# Side-chain swaps in an antibody against a bacterial cupin domain

The surface covered by this antibody combined short stretches of strand with several loops, and offered a mix of nonpolar, polar and acidic side chains. It belonged to a bacterial cupin type-2 domain-containing protein, of which the sequence shown may be just one domain. The binder was an Fv, a pair of heavy and light variable domains.

Target sequence: MRHVVSMEELIWKPFSVENSNGYEFQFGVVASDFTNAYSVDYVRVAPGGYSPVHIDPDNHAFYFMSGAGTVTIAGKVHAVGPGSIVKIPFGALHSIENTGQEYLVFMTIYDPPRSRG

Starting design: VH: EVQLQESGPSLVKPSQTLSLTCSVTGDSVTNDYWSWIRKFPGNKLEYMGYILPSGRTHYHPSLKSRISITRDTSKNQYYLQLNSVTTEDTATYYCASEFSMVWGAGTTVTVSS VL: DIVLTQSPATLSVTPGDSVSLSCRASQSIDFILHWYQQKSHESPRLLIKYSSIRESGIPSRFSGSGSGTDFTLSINSVETEDFGMYFCQQTYTGNQTFGGGTKLEIK

The predicted pose of the binder on its target:
């Protein structure tokens, strides 16, 4: 197990769902080879990219690292950018849009952990 | 409380453009994904697309060449345009909210010569 | 596109009967399935969201269950106001789709 890895070393993989646009993932940045309590992915959304309105079967949190966008949750649109922390409770409807000209990049933390491959 | 109401013509001739209005009350037209859905004779439902808070749109691929969804934030309305209609576009058209999952009452449009 | 197959197409019952309506998806949609009621000349009315969550104001005789590909709407002790069309909707993918519907009618 490598203890220290840079984001620049990791490969971004497209994640295709019909309504999502421009989503790419670095899956399992923190995963079951280290802990079963939570998991962490990196996500980036291309300029003009967005997610559908959806729910997830977990609590998850976003930490935004670069770019500009919005998160819509509980019927309200919130601007996000570097340093923004967003908490999405289990079962909450939400969506994400990139409103900027560069990639919107964030870390997502899942409880319970996700296994996407 | 979100309410949606469709309005527009009930009869449109083939090859013309179908234009409908959805009036939204109880929420801002910029605070949701606002969609159009239609129900054909025989009760088949088809999801057409939506307009996002940013003003960006998403359209079903089968309609992409003919459909336009727009909005007017000052009137709190959003609109459907469907170009080059045929009799197969005869349906009841609904506007709907994605977050609240509320639908309008629908407006029936017949495409006939 | 994900095909939702509802069965039966028509269900004839007497008020007071308990019934189950089926919606089957062509691939897993996790829990992301919703149930609507539509009576003649009315807007669709959301009954159950995300497989099992009853919408506010919906009578407790309505319940939903299922995950993956098989989903059920149950109505315990059908009342006269329950007759009409019922359809399921998936929003798991961005190209949302609907079932063909089940007509609940008086026997």
């Amino acid at each position: 197990m490598r203890h220290v890895v840079s984001m620049e070393e990791l490969i971004w993989k497209p994640f295709s769902v019909e309504n999502s646009n421009g989503y790419e993932f670095q899956f399992g940045v923190v995963a079951s080879d280290f802990t079963n309590a939570y998991s962490v992915d990196y996500v980036r959304v291309a300029p003009g990219g967005y997610s559908p309105v959806h729910i997830d079967p977990d609590n998850h949190a976003f930490y935004f690292m670069s770019g500009a966008g919005t998160v819509t949750i509980a019927g309200k649109v919130h601007a996000v950018g570097p340093g923004s922390i967003v908490k999405i409770p289990f079962g909450a409807l939400h969506s994400i849009e990139n409103t900027g000209q560069e990639y919107l990049v964030f870390m997502t933390i899942y409880d319970p952990p996700r296994s996407r491959g | 409380e979100v309410q949606l109401q469709e309005s527009g013509p009930s009869l449109v001739k083939p090859s013309q453009t179908l234009s409908l209005t959805c009036s939204v009350t109880g929420d801002s037209v910029t605070n949701d994904y606002w969609s159009w859905i239609r129900k054909f004779p025989g009760n088949k439902l088809e999801y057409m697309g939506y307009i996002l808070p940013s003003g960006r749109t998403h359209y079903h691929p089968s309609l992409k060449s003919r459909i336009s969804i727009t909005r007017d934030t000052s009137k709190n309305q959003y609109y459907l345009q469907l170009n080059s209609v045929t009799t197969e576009d005869t349906a009841t058209y609904y506007c709907a909210s994605e977050f609240s999952m509320v639908w309008g009452a629908g407006t029936t449009v017949t495409v006939s010569s | 596109d994900i095909v939702l197959t509802q069965s039966p197409a028509t269900l004839s019952v007497t008020p007071g009967d308990s019934v189950s309506l089926s919606c089957r998806a062509s691939q897993s949609i996790d829990f992301i399935l919703h149930w609507y009621q539509q009576k003649s000349h009315e807007s669709p009315r959301l009954l159950i969201k995300y497989s099992s969550i009853r919408e506010s104001g919906i009578p407790s005789r309505f319940s939903g269950s299922g995950s993956g590909t098989d989903f059920t709407l149950s109505i315990n002790s059908v009342e006269t106001e329950d007759f009409g069309m019922y359809f399921c909707q998936q929003t798991y993918t961005g190209n949302q789709t609907f079932g063909g519907g089940t007509k609940l009618e008086i026997k």

Nothing was measured in a laboratory: every structure was modelled, and every outcome was a computed judgement of the interface. Residues were numbered sequentially along each chain, without a standard antibody scheme. Below, "heavy" and "light" always mark binder residues.

In the starting model, heavy Tyr33 and Phe99 both lay against target Val53, while the second heavy-chain binding loop, CDR-H2, faced target Tyr50 and Glu97. Light Tyr50 touched target Ile55 and Leu93, and CDR-L3 met target Glu18 and Asn19. Each step was made on, and compared with, the best design so far, called the reference.

## Step 1: light p.Thr91Asn

Predicted binding was essentially unchanged by light p.Thr91Asn. The threonine, in CDR-L3, had made no lasting contact with the target, and the asparagine only grazed target Val53. Exchanging small polar residues at the fringe of the interface apparently mattered little. The starting design remained the reference.

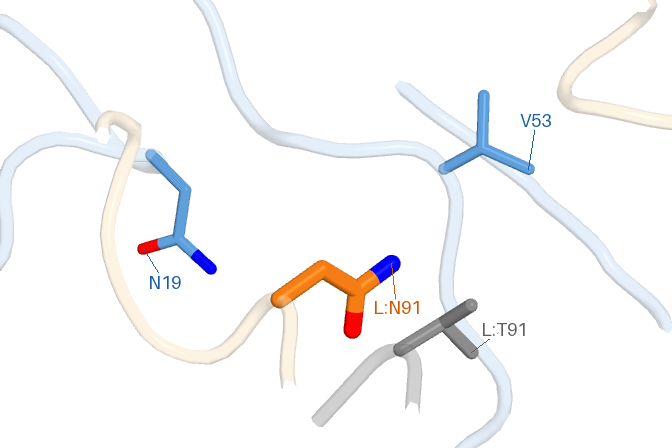
Light p.Thr91Asn is shown near target Asn19 and Val53, with the old side chain in gray, the new one in orange and target residues in blue. Each close-up shows one of several predicted models, with close polar atoms joined by dashes; the discussion ignores those that don't recur across predictions.

## Step 2: heavy p.Tyr50Trp and p.Leu52Met

With heavy p.Tyr50Trp and p.Leu52Met together, the modelled interaction got much weaker. In CDR-H2, heavy Tyr50 had hydrogen-bonded to target Asn19, and heavy Leu52 had rested against target Tyr50 and Glu97. The variant could not be placed reliably on the target. Tryptophan is bulkier than tyrosine and lacks its hydroxyl, while methionine is longer and more flexible than leucine, so either could have spoiled the fit. Neither was kept.

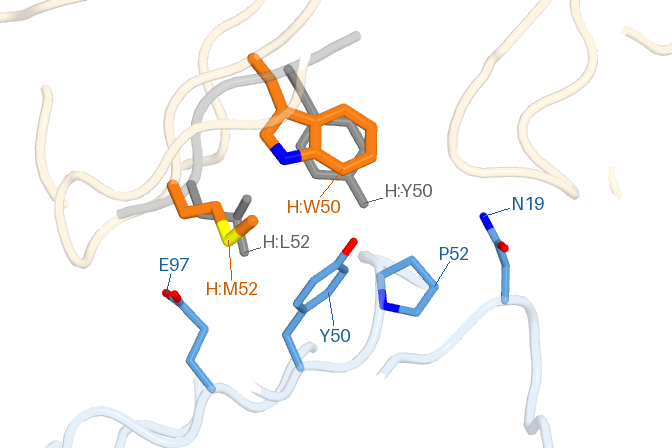
Heavy p.Tyr50Trp and p.Leu52Met are shown with target Asn19, Tyr50, Pro52 and Glu97.

## Step 3: heavy p.Arg56Thr

Heavy p.Arg56Thr left predicted binding about where it was. This CDR-H2 arginine had touched target Gly48 and Tyr50 and formed a salt bridge with target Glu97. Threonine retained only the contact with target Tyr50. The salt bridge therefore seemed dispensable, perhaps because water competes well for charges at the edge of an interface. With no gain, the arginine stayed.

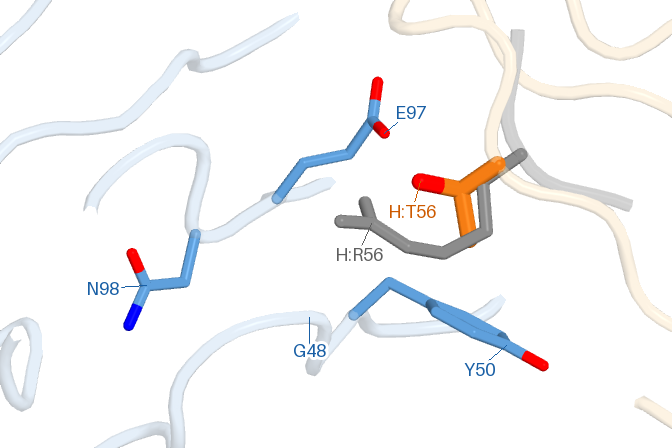
Heavy p.Arg56Thr is shown with target Gly48, Tyr50, Glu97 and Asn98.

## Step 4: light p.Ile32Arg

Light p.Ile32Arg improved predicted binding. The isoleucine, in CDR-L1, had merely brushed target Ile55. Arginine lay against target His54 and formed a salt bridge with target Asp56, so its length and positive charge probably suited this acidic loop.

Other contacts adjusted too: light Tyr50 reached target His54, and heavy Tyr50 and His58 settled against target Tyr50, while a few others, including heavy Tyr33 with target Pro52, lapsed. This variant became the reference.

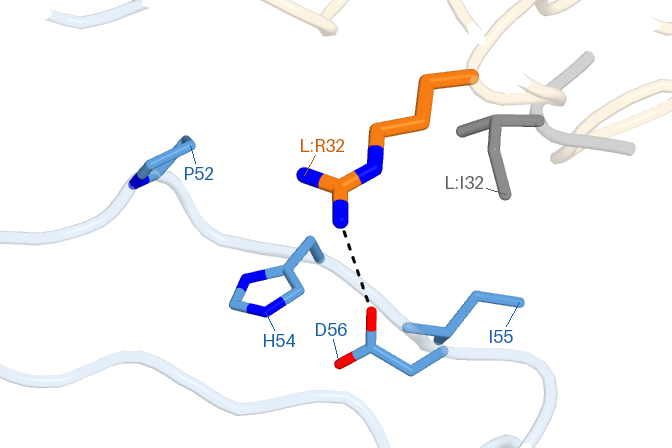
Light p.Ile32Arg is shown with target Pro52, His54, Ile55 and Asp56.

## Step 5: light p.Phe31Tyr

After light p.Phe31Tyr, the modelled interaction was about as strong as before. The CDR-L1 phenylalanine had covered target Ile55, Asp56 and Pro57. Tyrosine stayed against Pro57 and hydrogen-bonded to Asp56 and the backbone of Ile55. A new hydrogen bond often just replaces one made to water, which may explain the lack of benefit. The swap was not adopted.

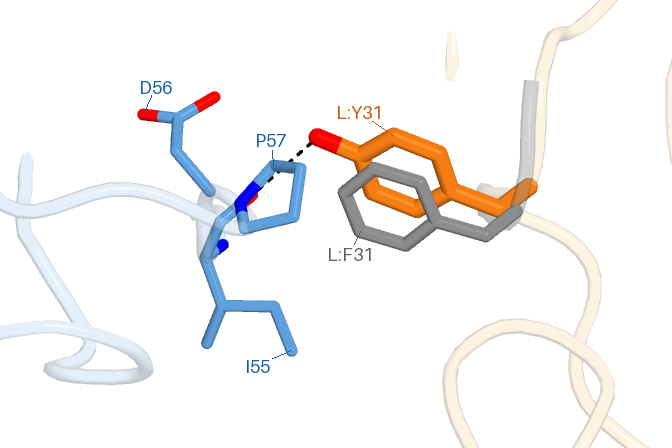
Light p.Phe31Tyr is shown with target Ile55, Asp56 and Pro57.

## Step 6: light p.Thr93Phe

The modelled interaction got stronger with light p.Thr93Phe. Threonine at this CDR-L3 position had touched only target Glu18. The phenylalanine ring reached target Phe15, Ser20, Asn21, Tyr23 and Pro52, and next to it light Gly94 formed a backbone-to-backbone hydrogen bond with target Asn19. A large nonpolar ring plausibly covered aromatic and proline surface that threonine was too short to reach. The swap joined light Arg32 in the reference.

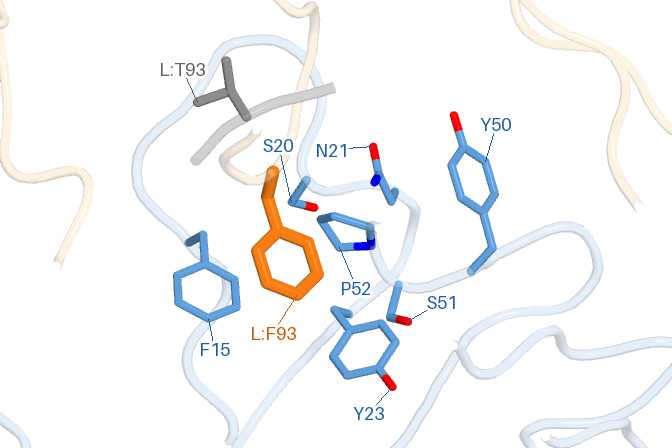
Light p.Thr93Phe is shown with target Phe15, Ser20, Asn21, Tyr23, Tyr50, Ser51 and Pro52.

## Step 7: heavy p.Leu52Ile

Heavy p.Leu52Ile sharply reduced predicted binding. Leucine had fitted against target Tyr50 and Glu97, whereas the isoleucine variant gave no trustworthy binding arrangement. The two residues are isomers, but isoleucine branches at the beta carbon, right beside the backbone. The position thus appeared sensitive to shape, even with size and hydrophobicity preserved. Leucine was retained.

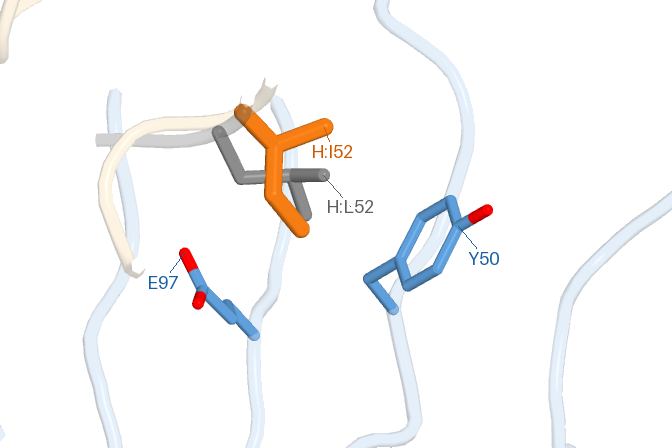
Heavy p.Leu52Ile is shown with target Tyr50 and Glu97.

## Step 8: light p.Tyr92Leu

Predicted binding was reduced by light p.Tyr92Leu. The CDR-L3 tyrosine had leaned on target Val17, but leucine found no stable partner. The backbone-to-backbone hydrogen bond between light Gly94 and target Asn19 also disappeared, and new hydrogen bonds elsewhere did not compensate. The aromatic ring may have both reached the target and steadied its own loop. The reference stood.

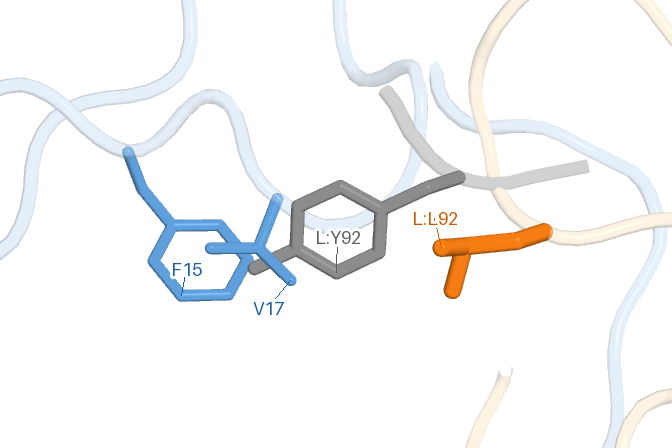
Light p.Tyr92Leu is shown with target Phe15 and Val17.

## Step 9: heavy p.Leu52Val

Under heavy p.Leu52Val, the modelled interaction got far weaker. No dependable complex emerged to replace the one in which leucine met target Tyr50 and Glu97. Valine is beta-branched like isoleucine and shorter still, which supported the inference that leucine's particular shape mattered here. The swap was discarded.

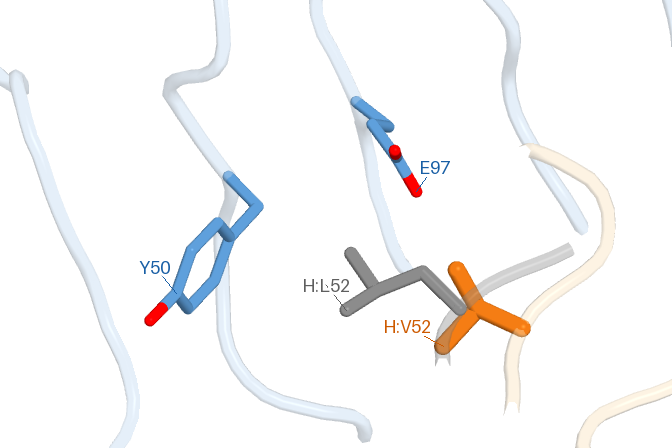
Heavy p.Leu52Val is shown with target Tyr50 and Glu97.

## Step 10: heavy p.Ser54Tyr

A large reduction in predicted binding followed heavy p.Ser54Tyr. The CDR-H2 serine had hydrogen-bonded to target Glu97. Tyrosine bonded to that residue through its backbone instead, and lay against target Glu97 and Thr99. Meanwhile, heavy Tyr33 and Tyr50 each lost an interaction with target Tyr50, and light Arg32 lost its contact with target His54. The bulky ring may have nudged the binder out of register, although these changes did not fully explain so large a drop. Serine stayed.

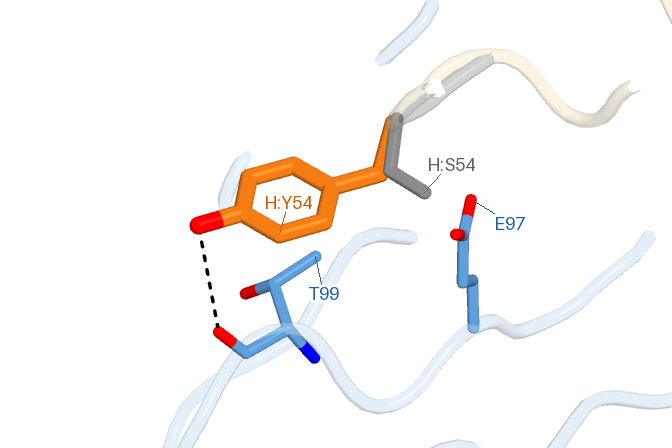
Heavy p.Ser54Tyr is shown with target Glu97 and Thr99.

## Step 11: heavy p.Glu98Leu

Heavy p.Glu98Leu made the modelled interaction much weaker. The CDR-H3 glutamate had touched target Val53, a nonpolar neighbor that might seem to invite leucine, yet the variant had no credible position on the target. That contact alone did not explain the result. Possibly a polar tip or an unbranched stem was needed to support the loop. The swap was set aside.

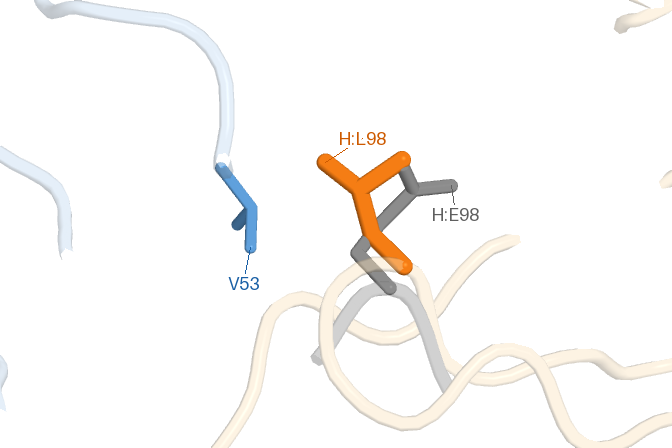
Heavy p.Glu98Leu is shown with target Val53, the variant overlaid on the reference pose.

## Step 12: heavy p.Leu52Thr and light p.Tyr50Val

Combining heavy p.Leu52Thr with light p.Tyr50Val greatly reduced predicted binding. The binder shifted on the target, and threonine only skimmed target Glu97, where leucine had contacted both Glu97 and Tyr50. In CDR-L2, light Tyr50 had lain against target His54, Ile55 and Leu93 and hydrogen-bonded to the backbone of target Val53. Valine instead met target Ile55, Phe90 and Gly91. Heavy Tyr33 also lost its hydrogen bond to the backbone of target Ser51.

Threonine was another beta-branched residue at heavy position 52, but the effects of the two swaps could not be separated. Both were dropped.

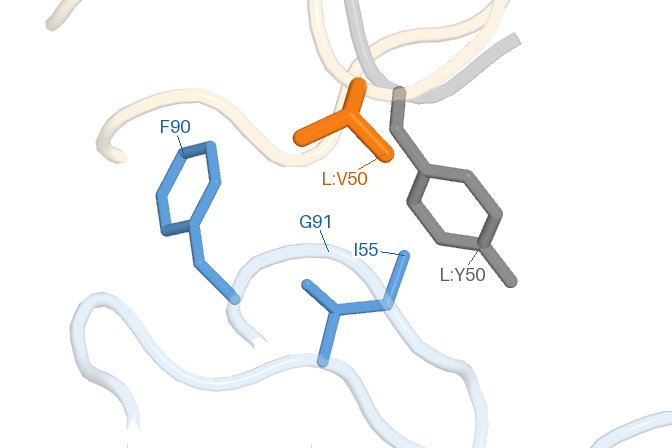
Light p.Tyr50Val is shown with target Ile55, Phe90 and Gly91, the reference binder overlaid on the variant's pose.

## Step 13: heavy p.Phe99Gln

Predicted binding was heavily reduced with heavy p.Phe99Gln. This CDR-H3 ring had nestled among target Val53, Thr72, Leu93, His94 and Ser95, and without it the placement of the binder became uncertain. A flexible, polar glutamine was probably a poor substitute for a flat hydrophobic ring on this largely nonpolar patch. Phenylalanine was kept.

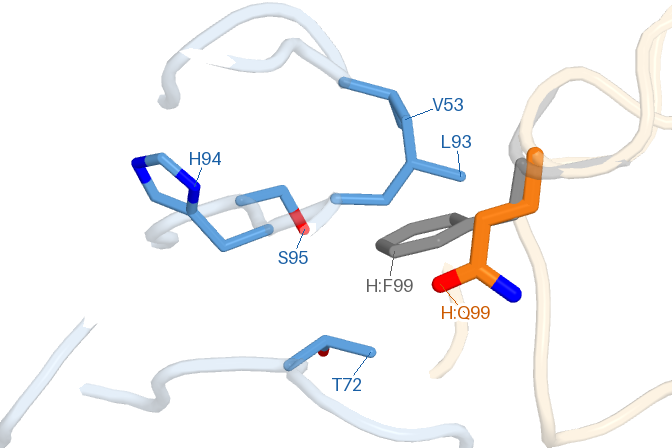
Heavy p.Phe99Gln is shown with target Val53, Thr72, Leu93, His94 and Ser95, the variant overlaid on the reference pose.

## Step 14: light p.Phe31Tyr and p.Gly94Tyr

Together, light p.Phe31Tyr and p.Gly94Tyr left predicted binding practically unchanged. Light Tyr31 again hydrogen-bonded to target Asp56 and the backbone of Ile55. Light Gly94 had offered just its backbone to target Asn19. Tyrosine there still made a backbone hydrogen bond to that residue, spread over target Asn19, Asn21, Tyr50, Ser51 and Pro52, and bonded to the backbone of target Tyr50.

However, light Phe93 lost touch with target Phe15 and Ser20. The adjacent rings may have competed for space, offsetting any gain. Neither swap was carried forward.

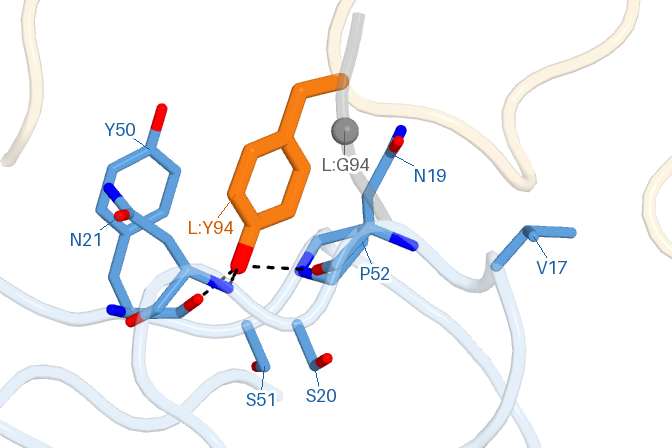
Light p.Gly94Tyr is shown with target Val17, Asn19, Ser20, Asn21, Tyr50, Ser51 and Pro52.

## Step 15: heavy p.Tyr33Ser

The modelled interaction got drastically weaker on making heavy p.Tyr33Ser. This CDR-H1 tyrosine had contacted target Tyr50, Val53 and Ser95 while hydrogen-bonding to the backbone of target Ser51. The serine variant yielded no convincing complex. Serine has a hydroxyl too, but presumably could neither reach that backbone nor fill the space left by the ring. The reference was unaltered.

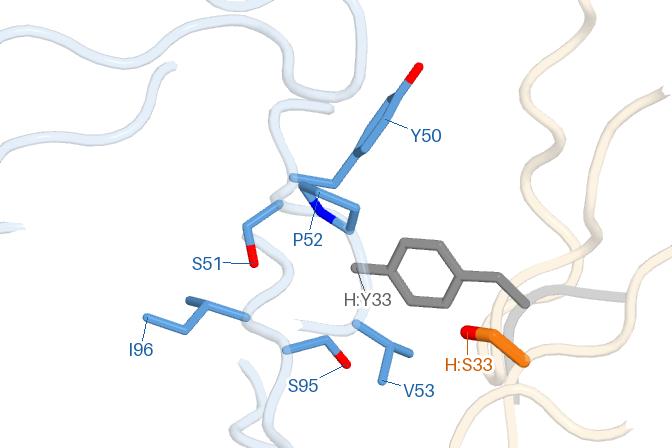
Heavy p.Tyr33Ser is shown with target Tyr50, Ser51, Pro52, Val53, Ser95 and Ile96.

## Step 16: heavy p.Glu98Gln and light p.Gly94Asn

Pairing heavy p.Glu98Gln with light p.Gly94Asn improved predicted binding. Glutamine touched target Val53 as glutamate had, preserving the shape and polar tip without the charge. Light Asn94 maintained a backbone hydrogen bond to target Asn19, added side-chain bonds to target Asn19 and Asn21, and rested against target Tyr50. Light Tyr92 also gained a backbone bond to target Asn19, while light Tyr50 lost its bond to the backbone of target Val53.

A compact amide plausibly suited this asparagine-rich loop, and removing a negative charge may have helped against an acidic target. Neither swap was tested alone, so the credit belonged to the pair, and both entered the reference.

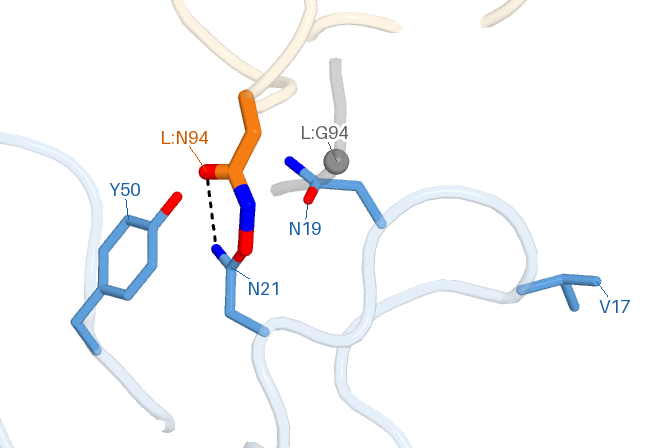
Light p.Gly94Asn is shown with target Val17, Asn19, Asn21 and Tyr50.

## Step 17: heavy p.Pro53Tyr

Heavy p.Pro53Tyr brought a steep reduction in predicted binding. The CDR-H2 proline had sat against target Val77, and the tyrosine variant could not be positioned with confidence. Proline is compact and restrains the backbone, so the swap may have loosened the loop, crowded the target, or both. Proline remained.

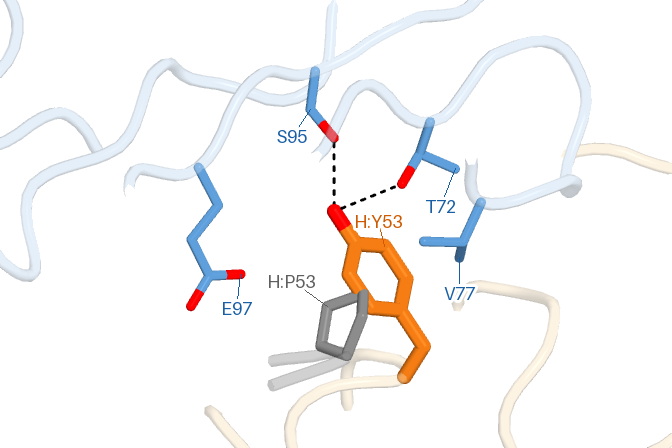
Heavy p.Pro53Tyr is shown with target Thr72, Val77, Ser95 and Glu97.

## Step 18: light p.Tyr50Phe

With light p.Tyr50Phe, predicted binding held roughly steady. Phenylalanine lay against target His54, Ile55 and Leu93, just as tyrosine had, although light Tyr92 and Phe93 gave up some contacts with target Phe15 and Asn19. In this reference the hydroxyl made no hydrogen bond to the target, so the ring appeared sufficient. The swap was not taken up.

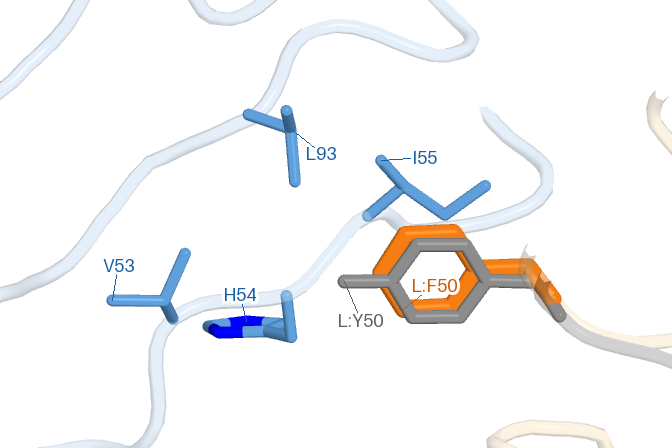
Light p.Tyr50Phe is shown with target Val53, His54, Ile55 and Leu93.

## The resulting design

The best design overall was the reference from step 16, carrying heavy p.Glu98Gln and light p.Ile32Arg, p.Thr93Phe and p.Gly94Asn. Its predicted binding was much improved over the start, and its interface was modelled with confidence.

Final design: VH: EVQLQESGPSLVKPSQTLSLTCSVTGDSVTNDYWSWIRKFPGNKLEYMGYILPSGRTHYHPSLKSRISITRDTSKNQYYLQLNSVTTEDTATYYCASQFSMVWGAGTTVTVSS VL: DIVLTQSPATLSVTPGDSVSLSCRASQSIDFRLHWYQQKSHESPRLLIKYSSIRESGIPSRFSGSGSGTDFTLSINSVETEDFGMYFCQQTYFNNQTFGGGTKLEIK

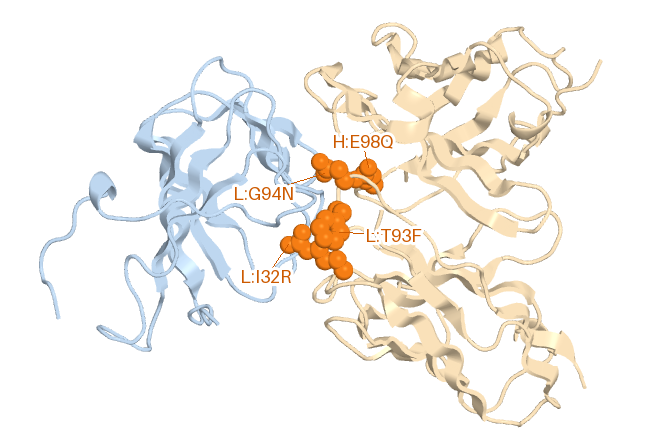
The whole final complex is shown with the target in pale blue, the binder in pale orange and the side chains that differ from the start as orange spheres.

## What the predictions favored against this target

In the heavy chain, the predictions favored keeping the aromatic anchors: Tyr33 against target Tyr50 to Val53, and Phe99 against target Val53, Thr72, Leu93 and His94. They also favored a closely fitted CDR-H2, with Leu52, a compact Pro53 and a small, polar Ser54 facing target Tyr50, Val77 and Glu97. Heavy position 98 suited glutamate or glutamine, while heavy position 56 tolerated the loss of its charge.

In the light chain, they favored a long, positive side chain at position 32 for target Asp56, and either tyrosine or phenylalanine at positions 31 and 50 around target Ile55. Aromatic residues were preferred at light positions 92 and 93, although the partners of Phe93 varied between models and ended as target Glu18 and Asn19. Light Asn94, alongside heavy Gln98, was favored opposite target Asn19 and Asn21.

The swaps to avoid, by these predictions, were polar nonaromatic replacements for the heavy-chain anchors, beta-branched residues at heavy position 52, bulky rings at heavy positions 53 and 54, and leucine at heavy position 98 or light position 92. Extra contacts alone did not guarantee a stronger modelled interaction, particularly where neighboring contacts were lost in exchange.